Biochemist: What is the starting design, and how does it sit? The target is the small ribosomal subunit protein uS9 from Planctomycetota: MVAVKKDKINGDALGTGRRKSSIARVRVRAGSGKVTINRKPLEAYFVNDQDREAIVQTLESCSVREAVDVLVRVHGGGTTGQAGAVRMGLARALVSFNEEHFHTLRDGDFLTRDSRMKERKKPGLRGARRGVQFSKR

The binder is a nanobody, numbered sequentially along its chain: QVQLQESGGGLVQAGGSLRLSCAASGSISGIVYMGWYRQAPGKEREFVAAIDSGGFLNYADSVKGRFTISRDNAKNTVYLQMNSLKPEDTAVYYCAVLIYRRRYILYWGQGTQVTVSS

Backbone model:
């Protein structure tokens, strides 16, 4: 289970991601959509469209592209590995960002588990069946 | 649907103070943060301050030490106390509420004008 982590002083939502030898430490806070990687704008750090889109797509899929700022420190590996690490760290930080709805966010496509099952999780008992089946009493 | 009602804007002299308020109503379960943005003429909308559901405060660097955000949870109302106002603070101030239920949705108020004269 991904732990919910907040900076105890400023409340930044925190997430760490790893891909190959790349390690990314991600902070998410309320903001206006600025993404900073190692003190550079996203577009300056990840010049490859695919690497940049992995990060932007995560924010857009969560519908927070214009609602948060993202600050990242990343090191190790090449740029594609770093982009993967950032994506993972960002997804984990977004779980921390919405601690009251952690389970709903965790079950989406945004949490890429290391070496684990992928995008299609089988729905548990949440959802349509529960309301129909057990309410007949 | 979320409705945001802002108040408190106006004209003030440099060095003066204003207090903005914004009440949220409607389908407001799942608030992640409530906060304020502003947009000056010819500039992009910028973040000003937010208070999250855990009570943590976040301020833009340009307003730290001068602005204070607070919240009344019983009324779902957020306040922005703006002290030591400068002409550079002149802008339309928008209340915003980020809500998560099935996904994040950012709701906006209509904005209130703050004008700081020199």
């Amino acid at each position: 289970m991904v732990a919910v982590k907040k900076d105890k002083i400023n409340g930044d939502a925190l997430g760490t991601g790893r891909r190959k030898s790349s390690i990314a430490r991600v902070r998410v806070r309320a903001g206006s959509g600025k993404v900073t990687i190692n003190r550079k704008p996203l577009e300056a750090y990840f010049v490859n469209d695919q690497d940049r889109e992995a990060i932007v797509q995560t924010l857009e899929s969560c519908s927070v592209r214009e609602a948060v700022d993202v600050l990242v420190r990343v090191h190790g590996g090449g740029t594609t590995g770093q982009a993967g690490a950032v994506r993972m760290g960002l997804a984990r930080a977004l779980v921390s960002f919405n601690e009251e709805h952690f389970h709903t966010l965790r079950d989406g496509d945004f949490l890429t588990r290391d070496s684990r099952m992928k995008e299609r999780k089988k729905p548990g008992l949440r959802g349509a069946r529960r309301g129909v089946q057990f309410s007949k009493r | 649907q979320v409705q945001l009602q802002e108040s408190g804007g106006g004209l003030v002299q440099a060095g003066g103070s204003l207090r903005l308020s914004c009440a949220a109503s409607g389908s407001i379960s799942g608030i992640v943060y409530m906060g304020w943005y502003r947009q000056a003429p010819g500039k992009e909308r910028e973040f000003v301050a937010a208070i999250d559901s855990g009570g943590f405060l976040n301020y833009a660097d340009s307003v730290k030490g001068r602005f204070t955000i607070s919240r009344d949870n019983a009324k779902n109302t957020v306040y922005l106390q703006m002290n030591s106002l400068k002409p550079e603070d002149t802008a339309v101030y928008y209340c915003a509420v980020l809500i998560y239920r099935r996904r994040y949705i950012l709701y906006w108020g209509q904005g209130t004008q703050v004008t700081v004269s020199s």

Structural biologist: All structures and binding effects here are computed, with no experimental measurement behind them. The binder's Y33, Y37 and N58 hydrogen-bond to the target backbone at A67, G31 and A30, respectively. Its V32, Y33 and L98 gather around target F97. CDR2 reaches the target's N-terminal loop, while CDR3 lies against target C62 to V64 and the helix around H101.

Biochemist: With F to Q at position 56 and N to Q at 58, would binding get stronger?

Structural biologist: No, it is predicted to weaken. In CDR2, Q56 still touches target G11 but loses N10. Q58 stays against target R29 but drops the hydrogen bond to A30, perhaps because it is too long. Either swap could be responsible.

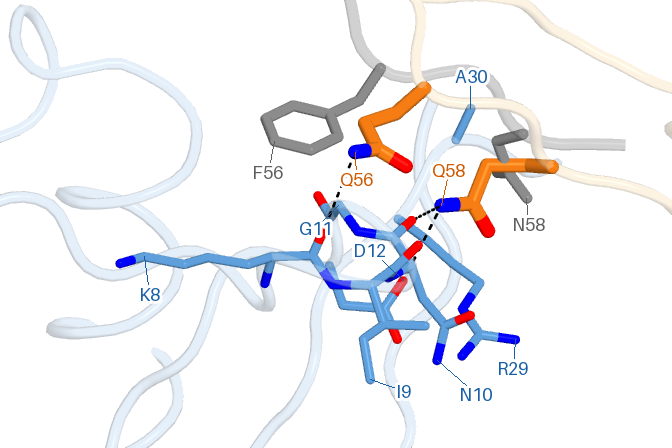
F to Q at 56 and N to Q at 58 near target N10, G11, R29 and A30, with old side chains gray, new ones orange and target residues blue. Only one of the repeated predictions is pictured each time, with dashes for its possible hydrogen bonds; only those that persist from model to model count as bonds in the text.

Biochemist: Are Y to I at position 33 and F to E at 56 likely to strengthen binding?

Structural biologist: No, they probably weaken it greatly, and no reliable pose emerges. Both aromatic rings go, and isoleucine in CDR1 cannot supply tyrosine's hydrogen bond to target A67.

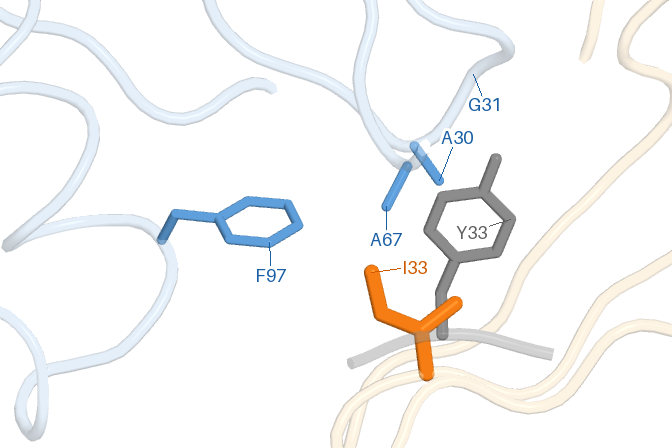
Y to I at 33, beside target A30, A67 and F97.

Biochemist: Is binding lost with Y to F at position 33 alone?

Structural biologist: Yes, predicted binding declines. The ring still touches target A30 and A67, but the hydrogen bond and the F97 contact disappear as the pose shifts. Only a hydroxyl is removed, so it seems to hold the ring in place.

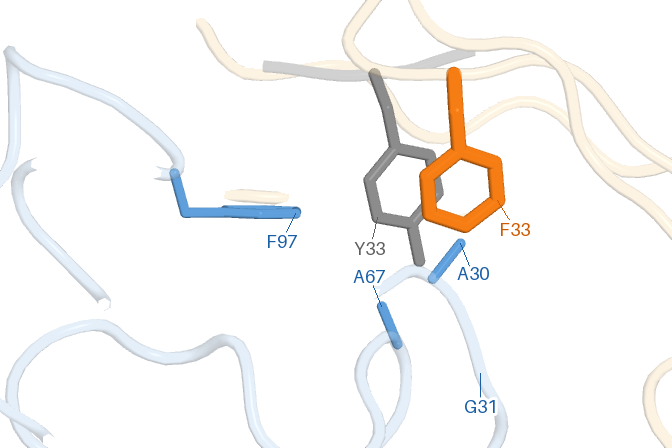
Y to F at 33, beside target A30, A67 and F97.

Biochemist: Would L to I at position 98 make binding stronger?

Structural biologist: No, the prediction is far weaker, with no dependable pose. This CDR3 leucine rests on target A67 and F97. Isoleucine branches closer to the backbone, which may spoil the fit despite being similarly hydrophobic.

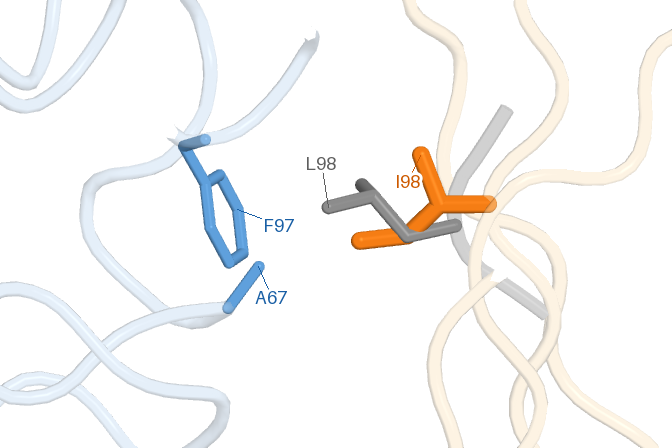
L to I at 98, overlaid on the earlier pose, with target A67 and F97.

Biochemist: Are L to M at position 57 and N to D at 58 likely to help?

Structural biologist: No, they probably hurt badly, and the placement becomes uncertain. Binder L57 only grazes target N10, so I suspect position 58 more: aspartate cannot donate a hydrogen bond to the A30 backbone as asparagine can.

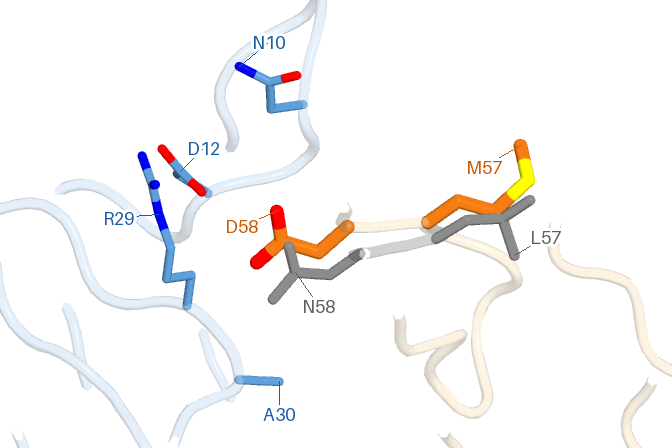
L to M at 57 and N to D at 58, near target N10, R29 and A30.

Biochemist: Is binding lost with D to Y at position 52 and R to K at 103?

Structural biologist: No, predicted binding improves, and this variant becomes the reference. Position 52 trades a salt bridge with target K6 for a hydrogen bond to the A30 backbone, and binder F56 spreads onto target K8 and I9. K103 gives up arginine's bond to target S63. Better seating of CDR2 may explain the gain, though neither swap is isolated.

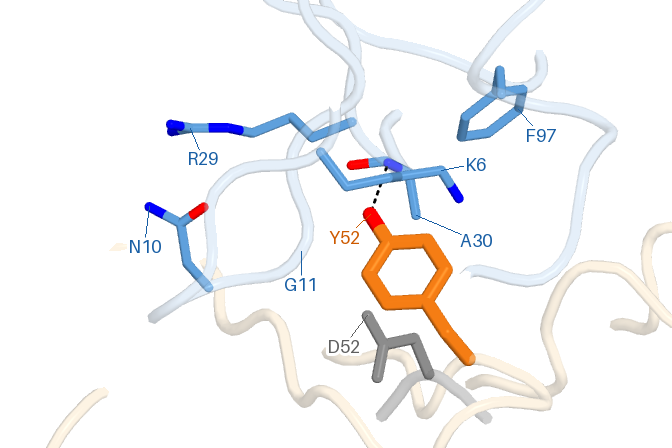
D to Y at 52, near target K6, R29, A30 and F97.

Biochemist: If the binder carried F to Y at position 56, would it bind more strongly?

Structural biologist: No, it is expected to weaken. The ring keeps target N10 and G11 but loses K8 and I9, suggesting that the hydroxyl fits poorly against this loop.

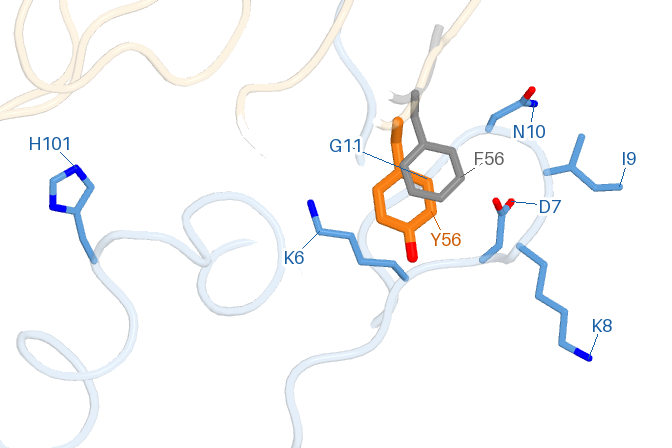
F to Y at 56, against target K8, I9, N10 and G11.

Biochemist: Is Y to W at position 33 likely to strengthen binding?

Structural biologist: No, it probably weakens it sharply. Tryptophan keeps target A30 but loses F97 and the bond to A67, and binder L98 also leaves F97. The larger ring appears to disrupt the whole cluster.

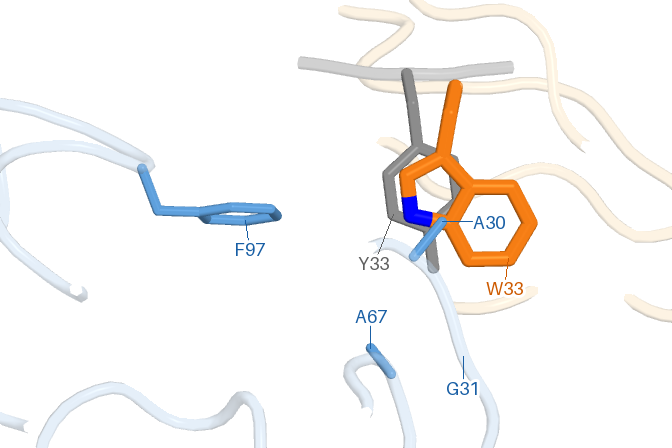
Y to W at 33, beside target A30, A67 and F97.

Biochemist: Does binding suffer with L to F at position 98 and Y to Q at 100?

Structural biologist: Yes, it declines in the prediction. Binder F98 adds target V64, and Q100 adds a hydrogen bond to target E100, but binder Y33 loses target F97. Crowding by the new ring may outweigh those additions.

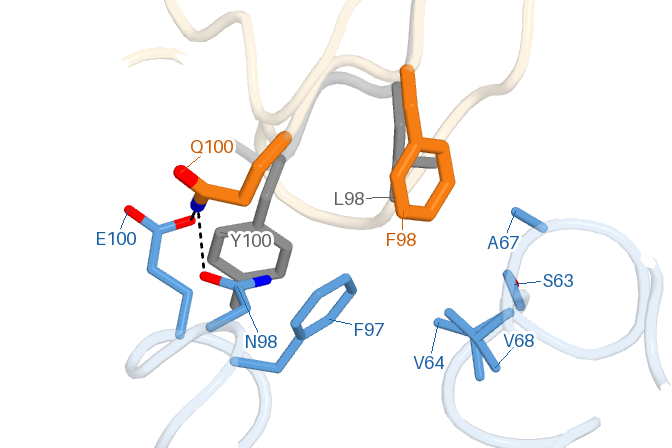
L to F at 98 and Y to Q at 100, near target V64, A67, F97 and E100.

Biochemist: Would Y to E at position 100 strengthen binding?

Structural biologist: No, computed binding falls steeply. Both side chains touch target N98, so the contacts don't explain it. Repulsion from the target's nearby E99 and E100 is plausible.

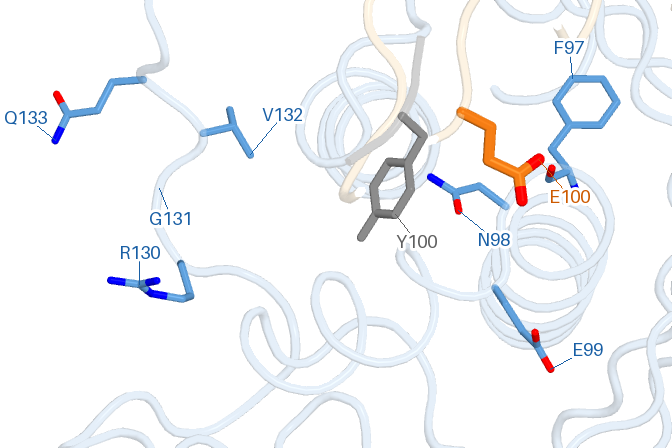
Y to E at 100, near target F97, N98 and E99.

Biochemist: Are Y to K at position 33 and Y to T at 52 likely to help?

Structural biologist: No, binding is probably much weaker, and no convincing pose forms. The variant removes the tyrosines that bond to the target backbone at A67 and A30. Threonine is likely too short, and lysine brings charge into a hydrophobic patch.

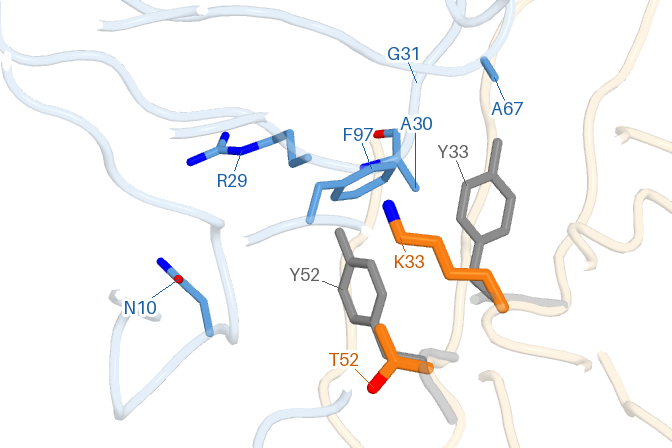
Y to K at 33 and Y to T at 52, overlaid on the earlier pose, with target A30, A67 and F97.

Biochemist: Is binding lost with F to R at position 56 and L to P at 106?

Structural biologist: No, it is predicted to stay about level, and the reference stands. R56 only brushes the target's N-terminal loop, and P106 leaves target A67. The pose shifts, however, and framework R45 forms a salt bridge with target E66, which may compensate.

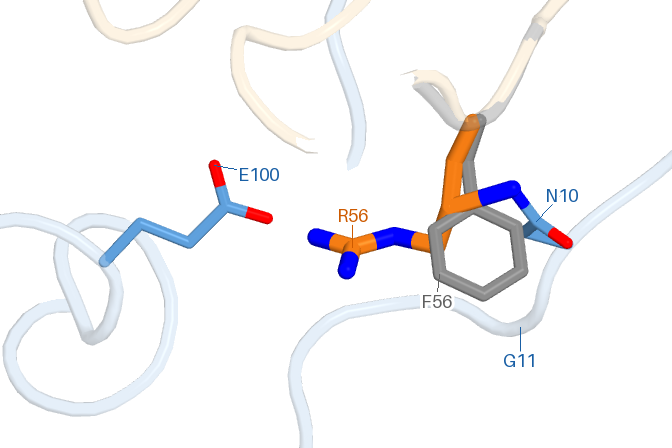
F to R at 56, with the old binder overlaid on the new pose, near target N10 and G11.

Biochemist: With Y to S at position 104, would binding get stronger?

Structural biologist: Yes, the prediction is stronger, making this the reference. Tyrosine covers target C62 to V64, F97 and N98, whereas serine rests only on S63. Binder N58 also loses its bond to target A30. The contacts don't explain the gain, though a smaller residue might let CDR3 settle more easily.

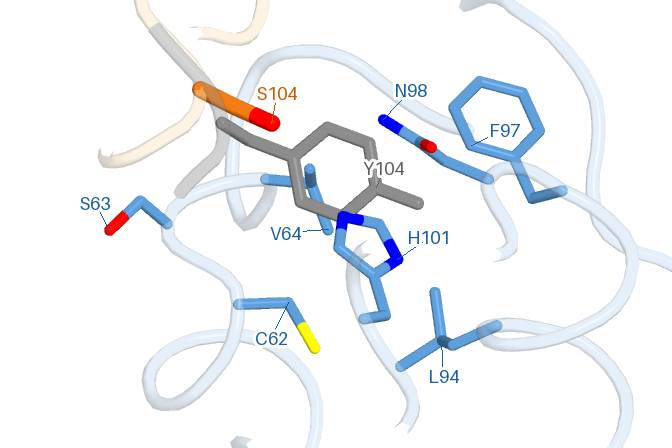
Y to S at 104, near target C62, S63, V64, F97 and N98.

Biochemist: Are N to L at position 58 and K to E at 103 likely to strengthen binding?

Structural biologist: No, they probably weaken it severely, leaving no trustworthy pose. Both original residues touch the target only lightly in the reference. Losing the amide or reversing the CDR3 charge could be the cause.

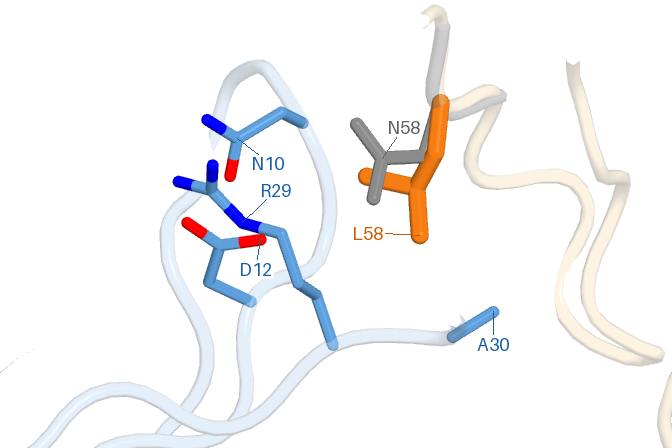
N to L at 58, overlaid on the earlier pose, with target D12, R29 and A30.

Biochemist: Is binding lost with G to N at position 54 and Y to R at 100?

Structural biologist: No, predicted binding rises, and both swaps carry forward. N54 just grazes target K6. R100 keeps target E100 and adds N98, which binder V32 and R101 now reach too, while binder N58 regains its bond to A30. Positive charge plausibly suits this acidic spot, though arginine isn't tested alone.

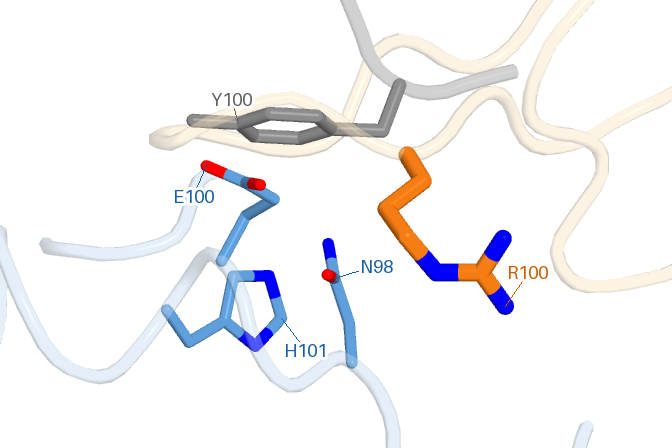
Y to R at 100, near target N98, E100 and H101.

Biochemist: Which design is best overall?

Structural biologist: That last variant, predicted to bind far better than the start, with a confidently modelled interface. It carries Y52, N54, R100, K103 and S104: QVQLQESGGGLVQAGGSLRLSCAASGSISGIVYMGWYRQAPGKEREFVAAIYSNGFLNYADSVKGRFTISRDNAKNTVYLQMNSLKPEDTAVYYCAVLIRRRKSILYWGQGTQVTVSS

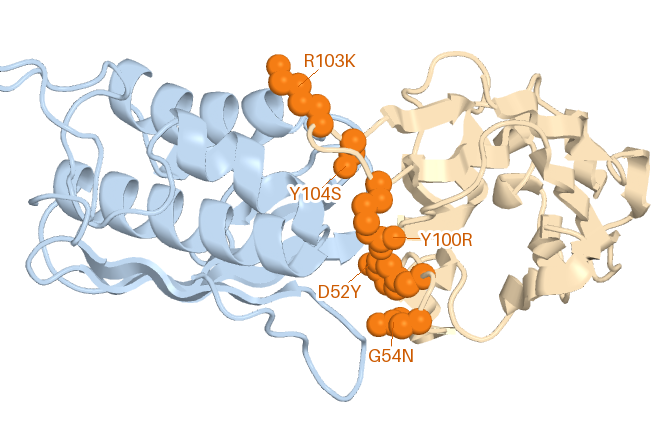
The final complex, with the target pale blue, the binder pale orange and changed side chains as orange spheres.

Biochemist: What does this target want from a binder?

Structural biologist: The predictions favor hydrogen bonds to its backbone, made by binder Y33, Y37, Y52 and N58, alongside snug packing on target F97 from binder V32, Y33 and L98. Framework F47 covers target A30 and G31, and phenylalanine at 56 suits the N-terminal loop better than tyrosine.

In CDR3, they favor a small polar residue at 104: in the final model, serine bonds to target C62, N98 and H101. Binder R100 to K103 form a basic stretch beside it, although those swaps only come in pairs. Avoid replacing Y33 or L98 even with close relatives, and be wary of changing N58 or putting acidic residues in CDR3, especially at 100.